A largely greasy helical surface with charged residues at its edges poses two problems for a binder: covering the hydrocarbon, and accommodating the polar groups around it. Here that surface belonged to the transcriptional regulator CtsR from Halobacteroidaceae, and the binder was a 67-residue miniprotein. Every structure and verdict below was computed, with no affinity measured.

Target sequence: MKSLSDNIEEYIKGLLKVNNTIKIQRNKLADKFNCVPSQINYVLQTRFSFEKGYIIESYRGGNGYIKVTKIRLNINQNIINRLYNMIGDYINQKQAFSLIERLFEEEIISFSEKLLLEAMVNRDSIGLSLPTRDSVRARLLKNVLQTLLRVKR

Starting binder: NDSEERFVRIMRSLLFALAEIKRENKNSDAVRELLRSKRRIMKPFVEAIGNPEAEEVLRLFDALLAS

Here is the predicted structure of the unmutated complex.
Amino acid sequence: MKSLSDNIEEYIKGLLKVNNTIKIQRNKLADKFNCVPSQINYVLQTRFSFEKGYIIESYRGGNGYIKVTKIRLNINQNIINRLYNMIGDYINQKQAFSLIERLFEEEIISFSEKLLLEAMVNRDSIGLSLPTRDSVRARLLKNVLQTLLRVKR
Amino acid sequence: NDSEERFVRIMRSLLFALAEIKRENKNSDAVRELLRSKRRIMKPFVEAIGNPEAEEVLRLFDALLAS
Repeated sequence: MKSLSDNIEEYIKGLLKVNNTIKIQRNKLADKFNCVPSQINYVLQTRFSFEKGYIIESYRGGNGYIKVTKIRLNINQNIINRLYNMIGDYINQKQAFSLIERLFEEEIISFSEKLLLEAMVNRDSIGLSLPTRDSVRARLLKNVLQTLLRVKR
Repeated sequence: NDSEERFVRIMRSLLFALAEIKRENKNSDAVRELLRSKRRIMKPFVEAIGNPEAEEVLRLFDALLAS
């Protein structure tokens, strides 16, 4: 079920849970997974690209190592704070969907997370008359935004 | 894994907001209906994850509905 690439990715992501930056020696990692160093390079290029939120730096020389850095949320915190401040005591469905779309476009939330939030704020799913419906929607999104600010704590 | 753990934290933040609304509006039929609706919506997401932390979200909904 899991490929070798999946196992390597899972291991590296596990190390990055503890620290934003790790140093790995390509040969030691290849030995750990009983593969060639080119397979490690493939995983880094495809699963840990800049587009996926990572910085890869190769250092050659004696020990030779790769530094993997997970890009963290300083810019995202600014965006999240701005979106939070845009929510008053009430938010209508159109505004809520636009906010959720912005979070997705900025890669702050995943597609699955977008689907959950859209379902939770949909007019049909809230079942209350205005303005209570708009107030519930605002409270749900504010709590989610606060949680997104604390993701790495 | 990280993506599942994060998803569960988002589900719990939604539940926390609903719990606050319930505490402010005890014995409201409208709020009870809201909770039932949100539980129904969240259930397939819990089932897709299938881990004990996600399953606890539904148990917390049920406890909230019973209170």

Residues numbered above 100 belong to the target, and the rest to the binder. The binder's first helix ran from Glu113 across Leu116, Met120 and Leu140 to Arg139, while its second lay along Leu115 through Ile126. Each candidate was built on the incumbent, the best design up to that point.

Bottom line on p.Arg6Tyr, p.Phe7Asn, p.Met11His and p.Phe45Arg together: much poorer predicted binding. Arg6 had formed a salt bridge with Glu113, while Phe7, Phe45 and, marginally, Met11 had touched Leu116. No reliable pose emerged. Surrounding that leucine with polar groups was plausibly costly, though no single replacement could be blamed.

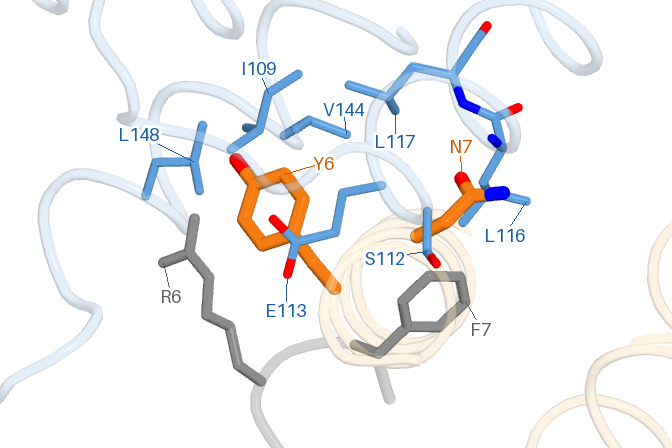
Replacements p.Arg6Tyr and p.Phe7Asn overlaid on the incumbent's pose near Glu113 and Leu116, with old side chains gray, new ones orange and target residues blue. The close-ups each come from a single predicted structure, whose polar contacts are dashed; the description keeps to bonds found in a majority of the models.

Against the incumbent, p.Leu14Trp likely lost on binding by a wide margin. Leu14, on the first helix, had nestled among Leu116, Leu117, Met120, Leu140 and Val144. The variant could not be placed with confidence, suggesting that tryptophan's two rings were too bulky for this pocket.

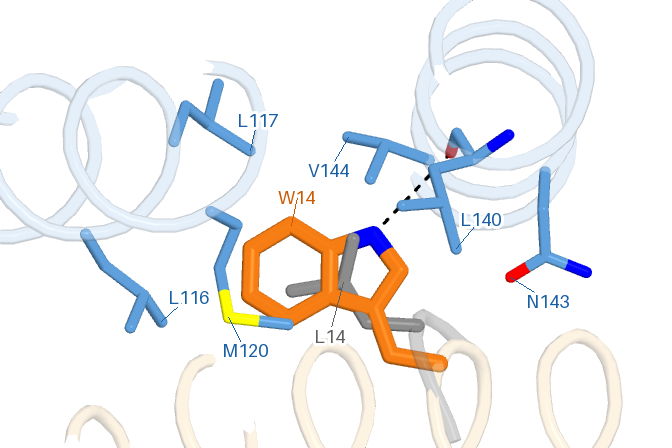
Replacement p.Leu14Trp among Leu116, Leu117, Met120, Leu140 and Val144.

Introducing p.Ile10Leu, p.Glu24Arg, p.Ala30Pro and p.Leu34Asp sharply decreased predicted affinity. Ile10 had rested against Glu113, Val144 and Leu148, Glu24 had paired with Arg139, and Ala30 had grazed Leu128. Aspartate seemed a poor substitute for Leu34 against the nonpolar Ile126 and Val136, but without a dependable pose the cause stayed open.

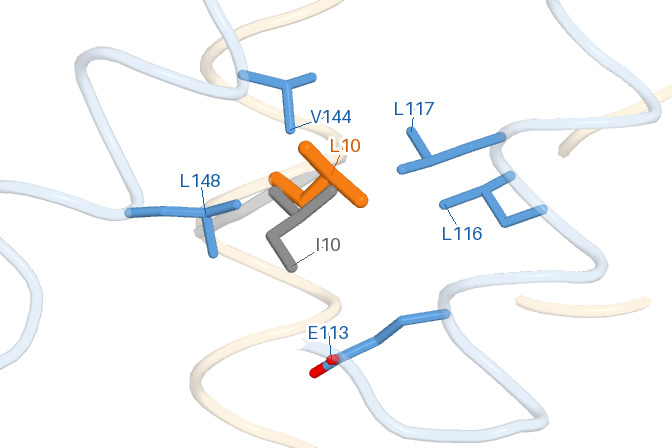
Replacement p.Ile10Leu overlaid on the incumbent's pose near Glu113, Val144 and Leu148.

The p.Leu14Phe variant was predicted to leave the binder about as able to bind. Phenylalanine kept all five of leucine's partners, while Arg6 gained contacts at the target's C-terminus and Ile10 lost Val144. The pocket apparently had room for one ring, without rewarding it. Leucine stayed.

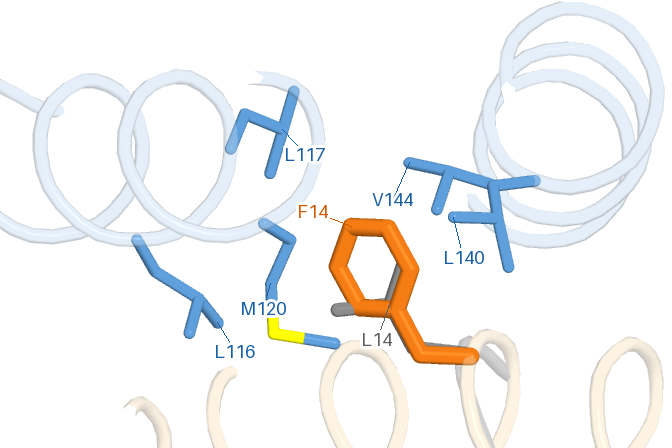
Replacement p.Leu14Phe among Leu116, Leu117, Met120, Leu140 and Val144.

For p.Glu24Arg alone, the predicted call was little change in binding. The new arginine lay against Arg139 despite their like charges, and both Glu20 and position 24 lost their salt bridges to it. Those bridges seemed dispensable, perhaps because water competes well for edge charges. The incumbent kept Glu24.

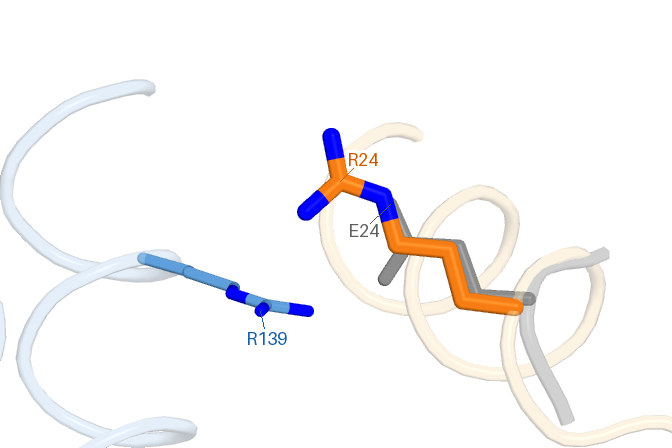
Replacement p.Glu24Arg beside Arg139.

The verdict on p.Asp2Ile, p.Phe16Tyr, p.Ile41Lys and p.Phe45Thr was far poorer computed binding. Position 2 still had no steady partner, and position 16 still only brushed Asn143. On the second helix, Lys41 kept Ser125 but lost isoleucine's contacts with Ala119 and Met120, and Thr45 gave up phenylalanine's hold on Leu115 and Leu116. Uncovering this hydrophobic strip was the likeliest explanation.

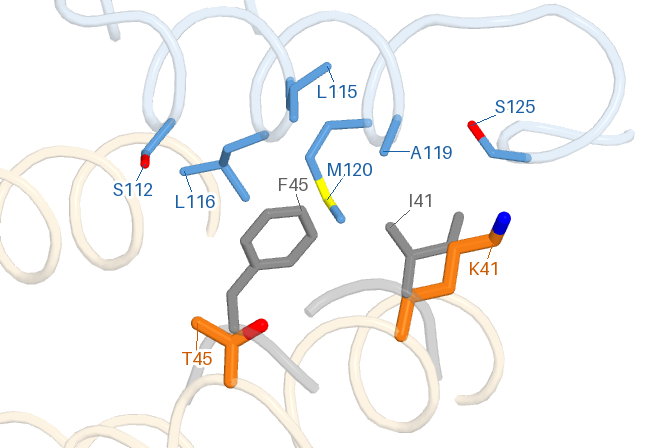
Replacements p.Ile41Lys and p.Phe45Thr near Leu115, Leu116, Ala119 and Met120.

Next came p.Leu14Glu, which likely lost heavily to the incumbent on binding. Glutamate hydrogen-bonded to Asn143 but let go of Leu116 and Leu117, and Ile10 lost Val144 and Leu148. Even with extra hydrogen bonds from Ser13, stripping water from a carboxylate in this greasy pocket probably cost too much.

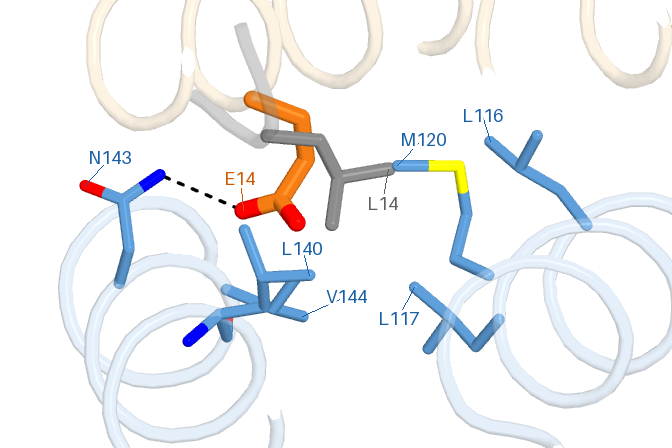
Replacement p.Leu14Glu near Met120, Leu140, Asn143 and Val144.

Introducing p.Ala17Pro increased predicted affinity, and this candidate became the incumbent. Proline met Leu140 and Asn143, as alanine had. Elsewhere, Ser13 traded its hydrogen bond with Asn143 for one with Thr147, Arg6 reached Val151 and Lys152, Ile10 lost Val144, and Leu14 lost Leu116. Proline usually disturbs a helix and may have reseated this one, but the contacts did not clearly explain the gain.

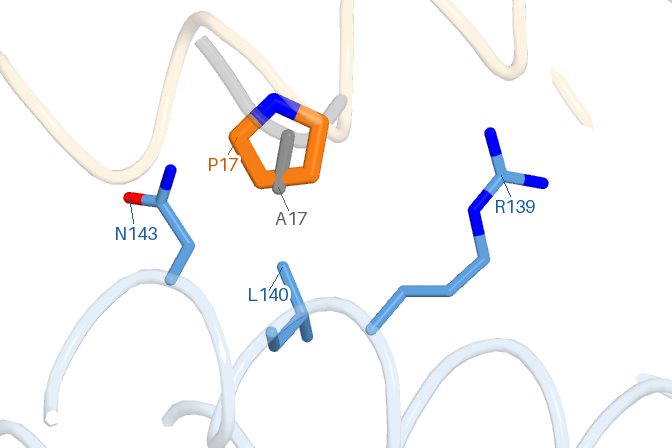
Replacement p.Ala17Pro beside Arg139, Leu140 and Asn143.

Combining p.Phe7Ile, p.Ile10Asn, p.Leu18Tyr and p.Leu34Met was predicted to leave the binder far less able to bind. Phe7 had covered Ser112, Glu113 and Leu116, Ile10 had touched Glu113, Leu18 had met Leu140, and Leu34 had met Ile126. No trustworthy pose remained. Adding polarity at positions 10 and 18 may have spoiled the first helix's nonpolar face.

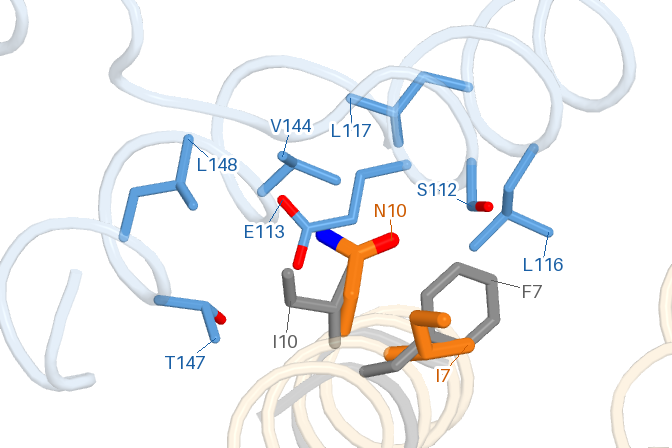
Replacements p.Phe7Ile and p.Ile10Asn overlaid on the incumbent's pose near Glu113, Leu116 and Leu148.

For p.Arg6His, p.Phe7Met, p.Leu34Met and p.Ser37Arg, the predicted call was enhanced binding, and all four were carried forward. His6 hydrogen-bonded to Glu113 in place of arginine's salt bridge and gave up its other contacts. Met7 kept phenylalanine's partners and added a backbone hydrogen bond to Glu113, while Met34 stayed on Ile126.

Ser37 had bonded only to the backbone of Ser125, whereas Arg37 reached those of Asp124, Ser125 and Ile126, as suits a long side chain with several hydrogen-bond donors. Ile10 and Leu14 also picked up Leu117. The credit could not be divided among the four.

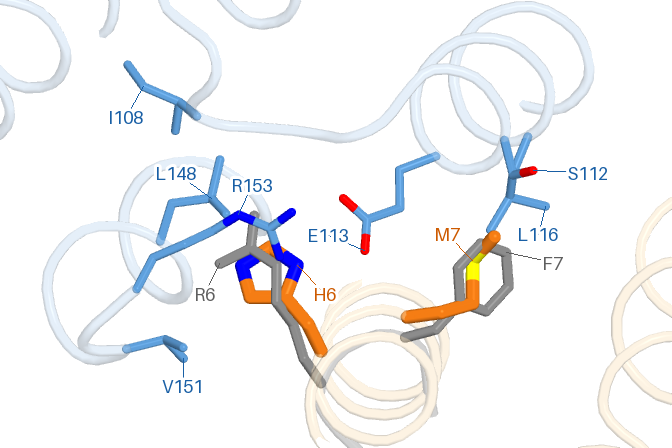
Replacements p.Arg6His and p.Phe7Met near Ser112, Glu113 and Leu116.

Bottom line on p.Ile21Asp: much weaker predicted binding. Aspartate exchanged isoleucine's contact with Val136 for a salt bridge to Arg139, and Glu20 and Glu24 lost theirs. Since losing those two bridges had been tolerated earlier, the missing hydrophobic cover, or the crowding of three acids, looked the likelier cause.

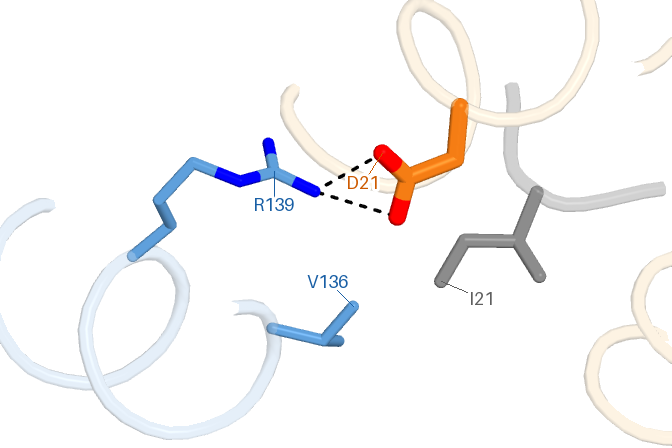
Replacement p.Ile21Asp beside Val136 and Arg139.

Against the incumbent, p.Pro17Asn likely lost on binding. Asparagine touched Arg139, Leu140 and Asn143, just as proline did in this incumbent. Glu20 lost its salt bridge, although Ser13 gained hydrogen bonds and Leu14 regained Leu116. Proline's rigid, nonpolar ring may have suited the spot better, but the contacts alone did not settle it.

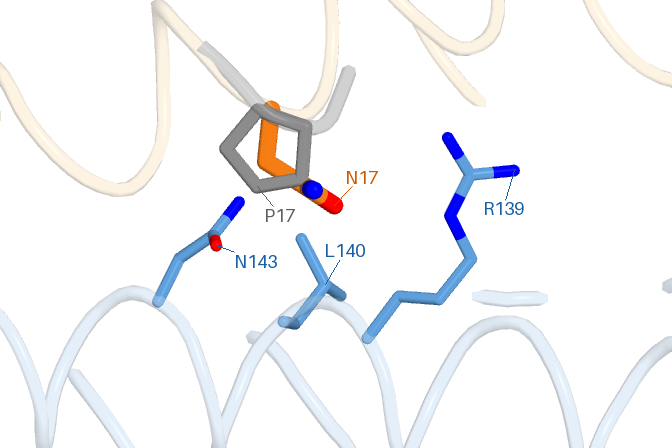
Replacement p.Pro17Asn beside Arg139, Leu140 and Asn143.

Introducing p.Ile10Phe, p.Met11Glu, p.Ser13Leu and p.Glu24Asp greatly decreased expected affinity. Ile10 had fitted against Glu113, Leu117 and Leu148, Met11 against Leu116, and Ser13 against Val144 and Thr147, while Glu24 had paired with Arg139. The pose became uncertain. Extra bulk at positions 10 and 13, or a charge beside Leu116, could each have contributed.

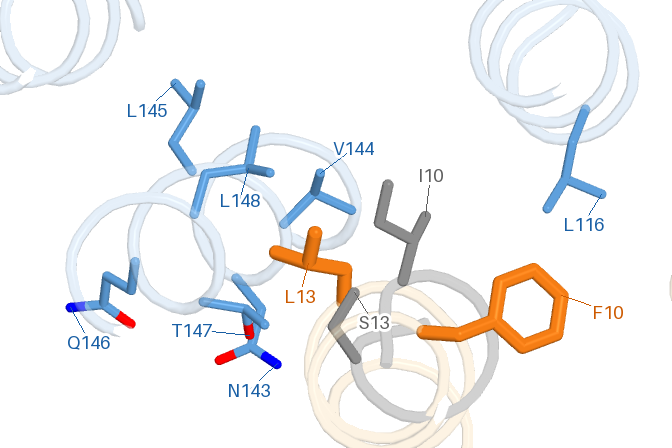
Replacements p.Ile10Phe and p.Ser13Leu overlaid on the incumbent's pose near Val144, Thr147 and Leu148.

The variant with p.Met7Asn, p.Ile10Arg, p.Leu14Met and p.Met34Leu was predicted to be much less able to bind. Met7 and Ile10 had covered Leu116, Leu117 and Leu148, with Leu14 in its pocket and Met34 on Ile126. No convincing complex formed in the model. The polar newcomers at 7 and 10 were the natural suspects, though neither was tested alone.

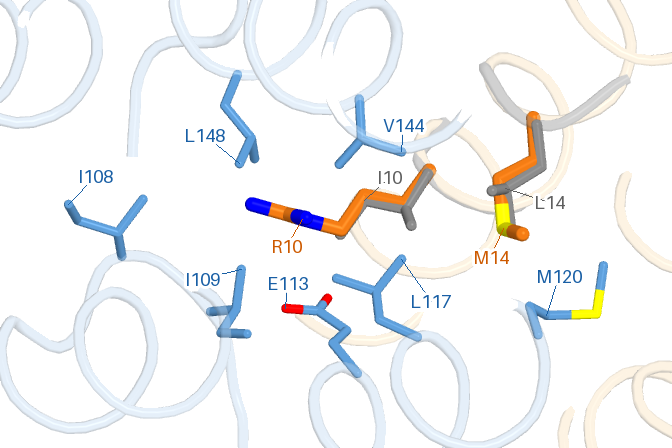
Replacements p.Ile10Arg and p.Leu14Met overlaid on the incumbent's pose near Leu117, Met120, Val144 and Leu148.

For p.Leu14Ile, p.Glu20Ala, p.Glu24Ile and p.Phe45Tyr, the predicted call was reduced binding. Ile14 kept only Met120 of leucine's four partners, perhaps because branching close to the backbone shortened its reach. Ala20 and Ile24 merely skimmed Arg139, with both salt bridges gone, and Tyr45 held Leu116 but lost Leu115. Any of these losses could have mattered.

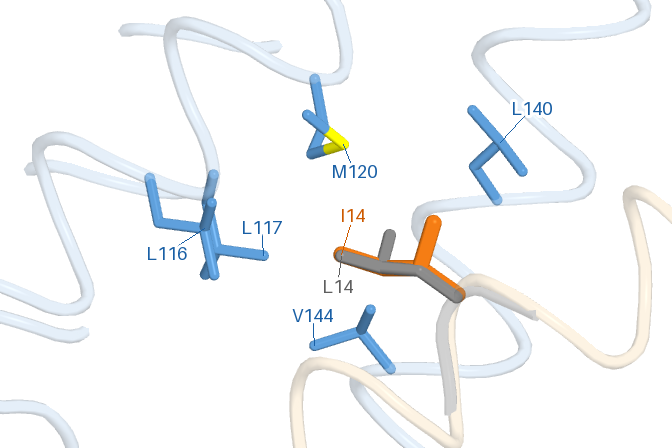
Replacement p.Leu14Ile among Leu117, Met120, Leu140 and Val144.

The verdict on p.Ile41Trp was poorer predicted binding. Isoleucine had sat on Ala119 and Met120. Tryptophan kept Ala119 but left Met120 for the polar Asn122, Asp124 and Ser125, and Leu14 lost Leu117. The larger ring seemingly spilled toward the polar rim without improving the fit.

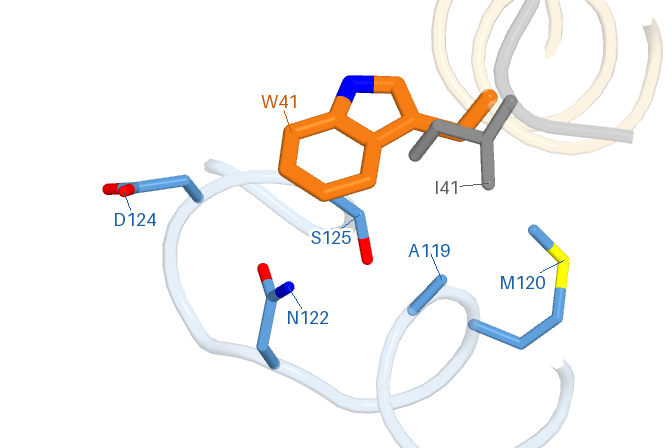
Replacement p.Ile41Trp near Ala119, Met120, Asn122, Asp124 and Ser125.

The best design overall carried p.Arg6His, p.Phe7Met, p.Ala17Pro, p.Leu34Met and p.Ser37Arg. It had a confidently modelled interface and was predicted to bind better than the starting binder.

Final binder: NDSEEHMVRIMRSLLFPLAEIKRENKNSDAVREMLRRKRRIMKPFVEAIGNPEAEEVLRLFDALLAS

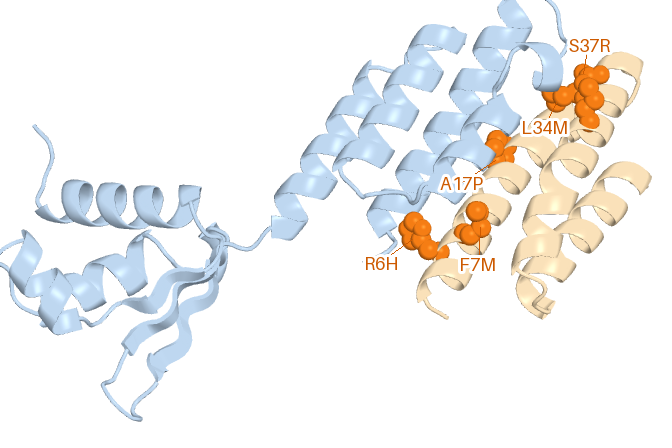
The whole final complex, with the target pale blue, the binder pale orange and side chains differing from the start as orange spheres.

Overall, the predictions favored a well-fitted hydrophobic core on this target: leucine or phenylalanine at binder position 14, isoleucine at 21 against Val136 and at 41 against Met120, and proline over alanine or asparagine at 17. Evidence from combined replacements also pointed to nonpolar side chains at 7, 10, 34 and 45.

Polar groups fitted best around the rim, with His6 at Glu113 and Arg37 and Lys38 bonding to the target's backbone around Ser125, although their individual worth was not isolated. The salt bridges to Arg139 looked optional. The things to avoid were acids at 14 or 21, tryptophan at 14 or 41, and, more generally, trading hydrophobic cover for an extra polar contact.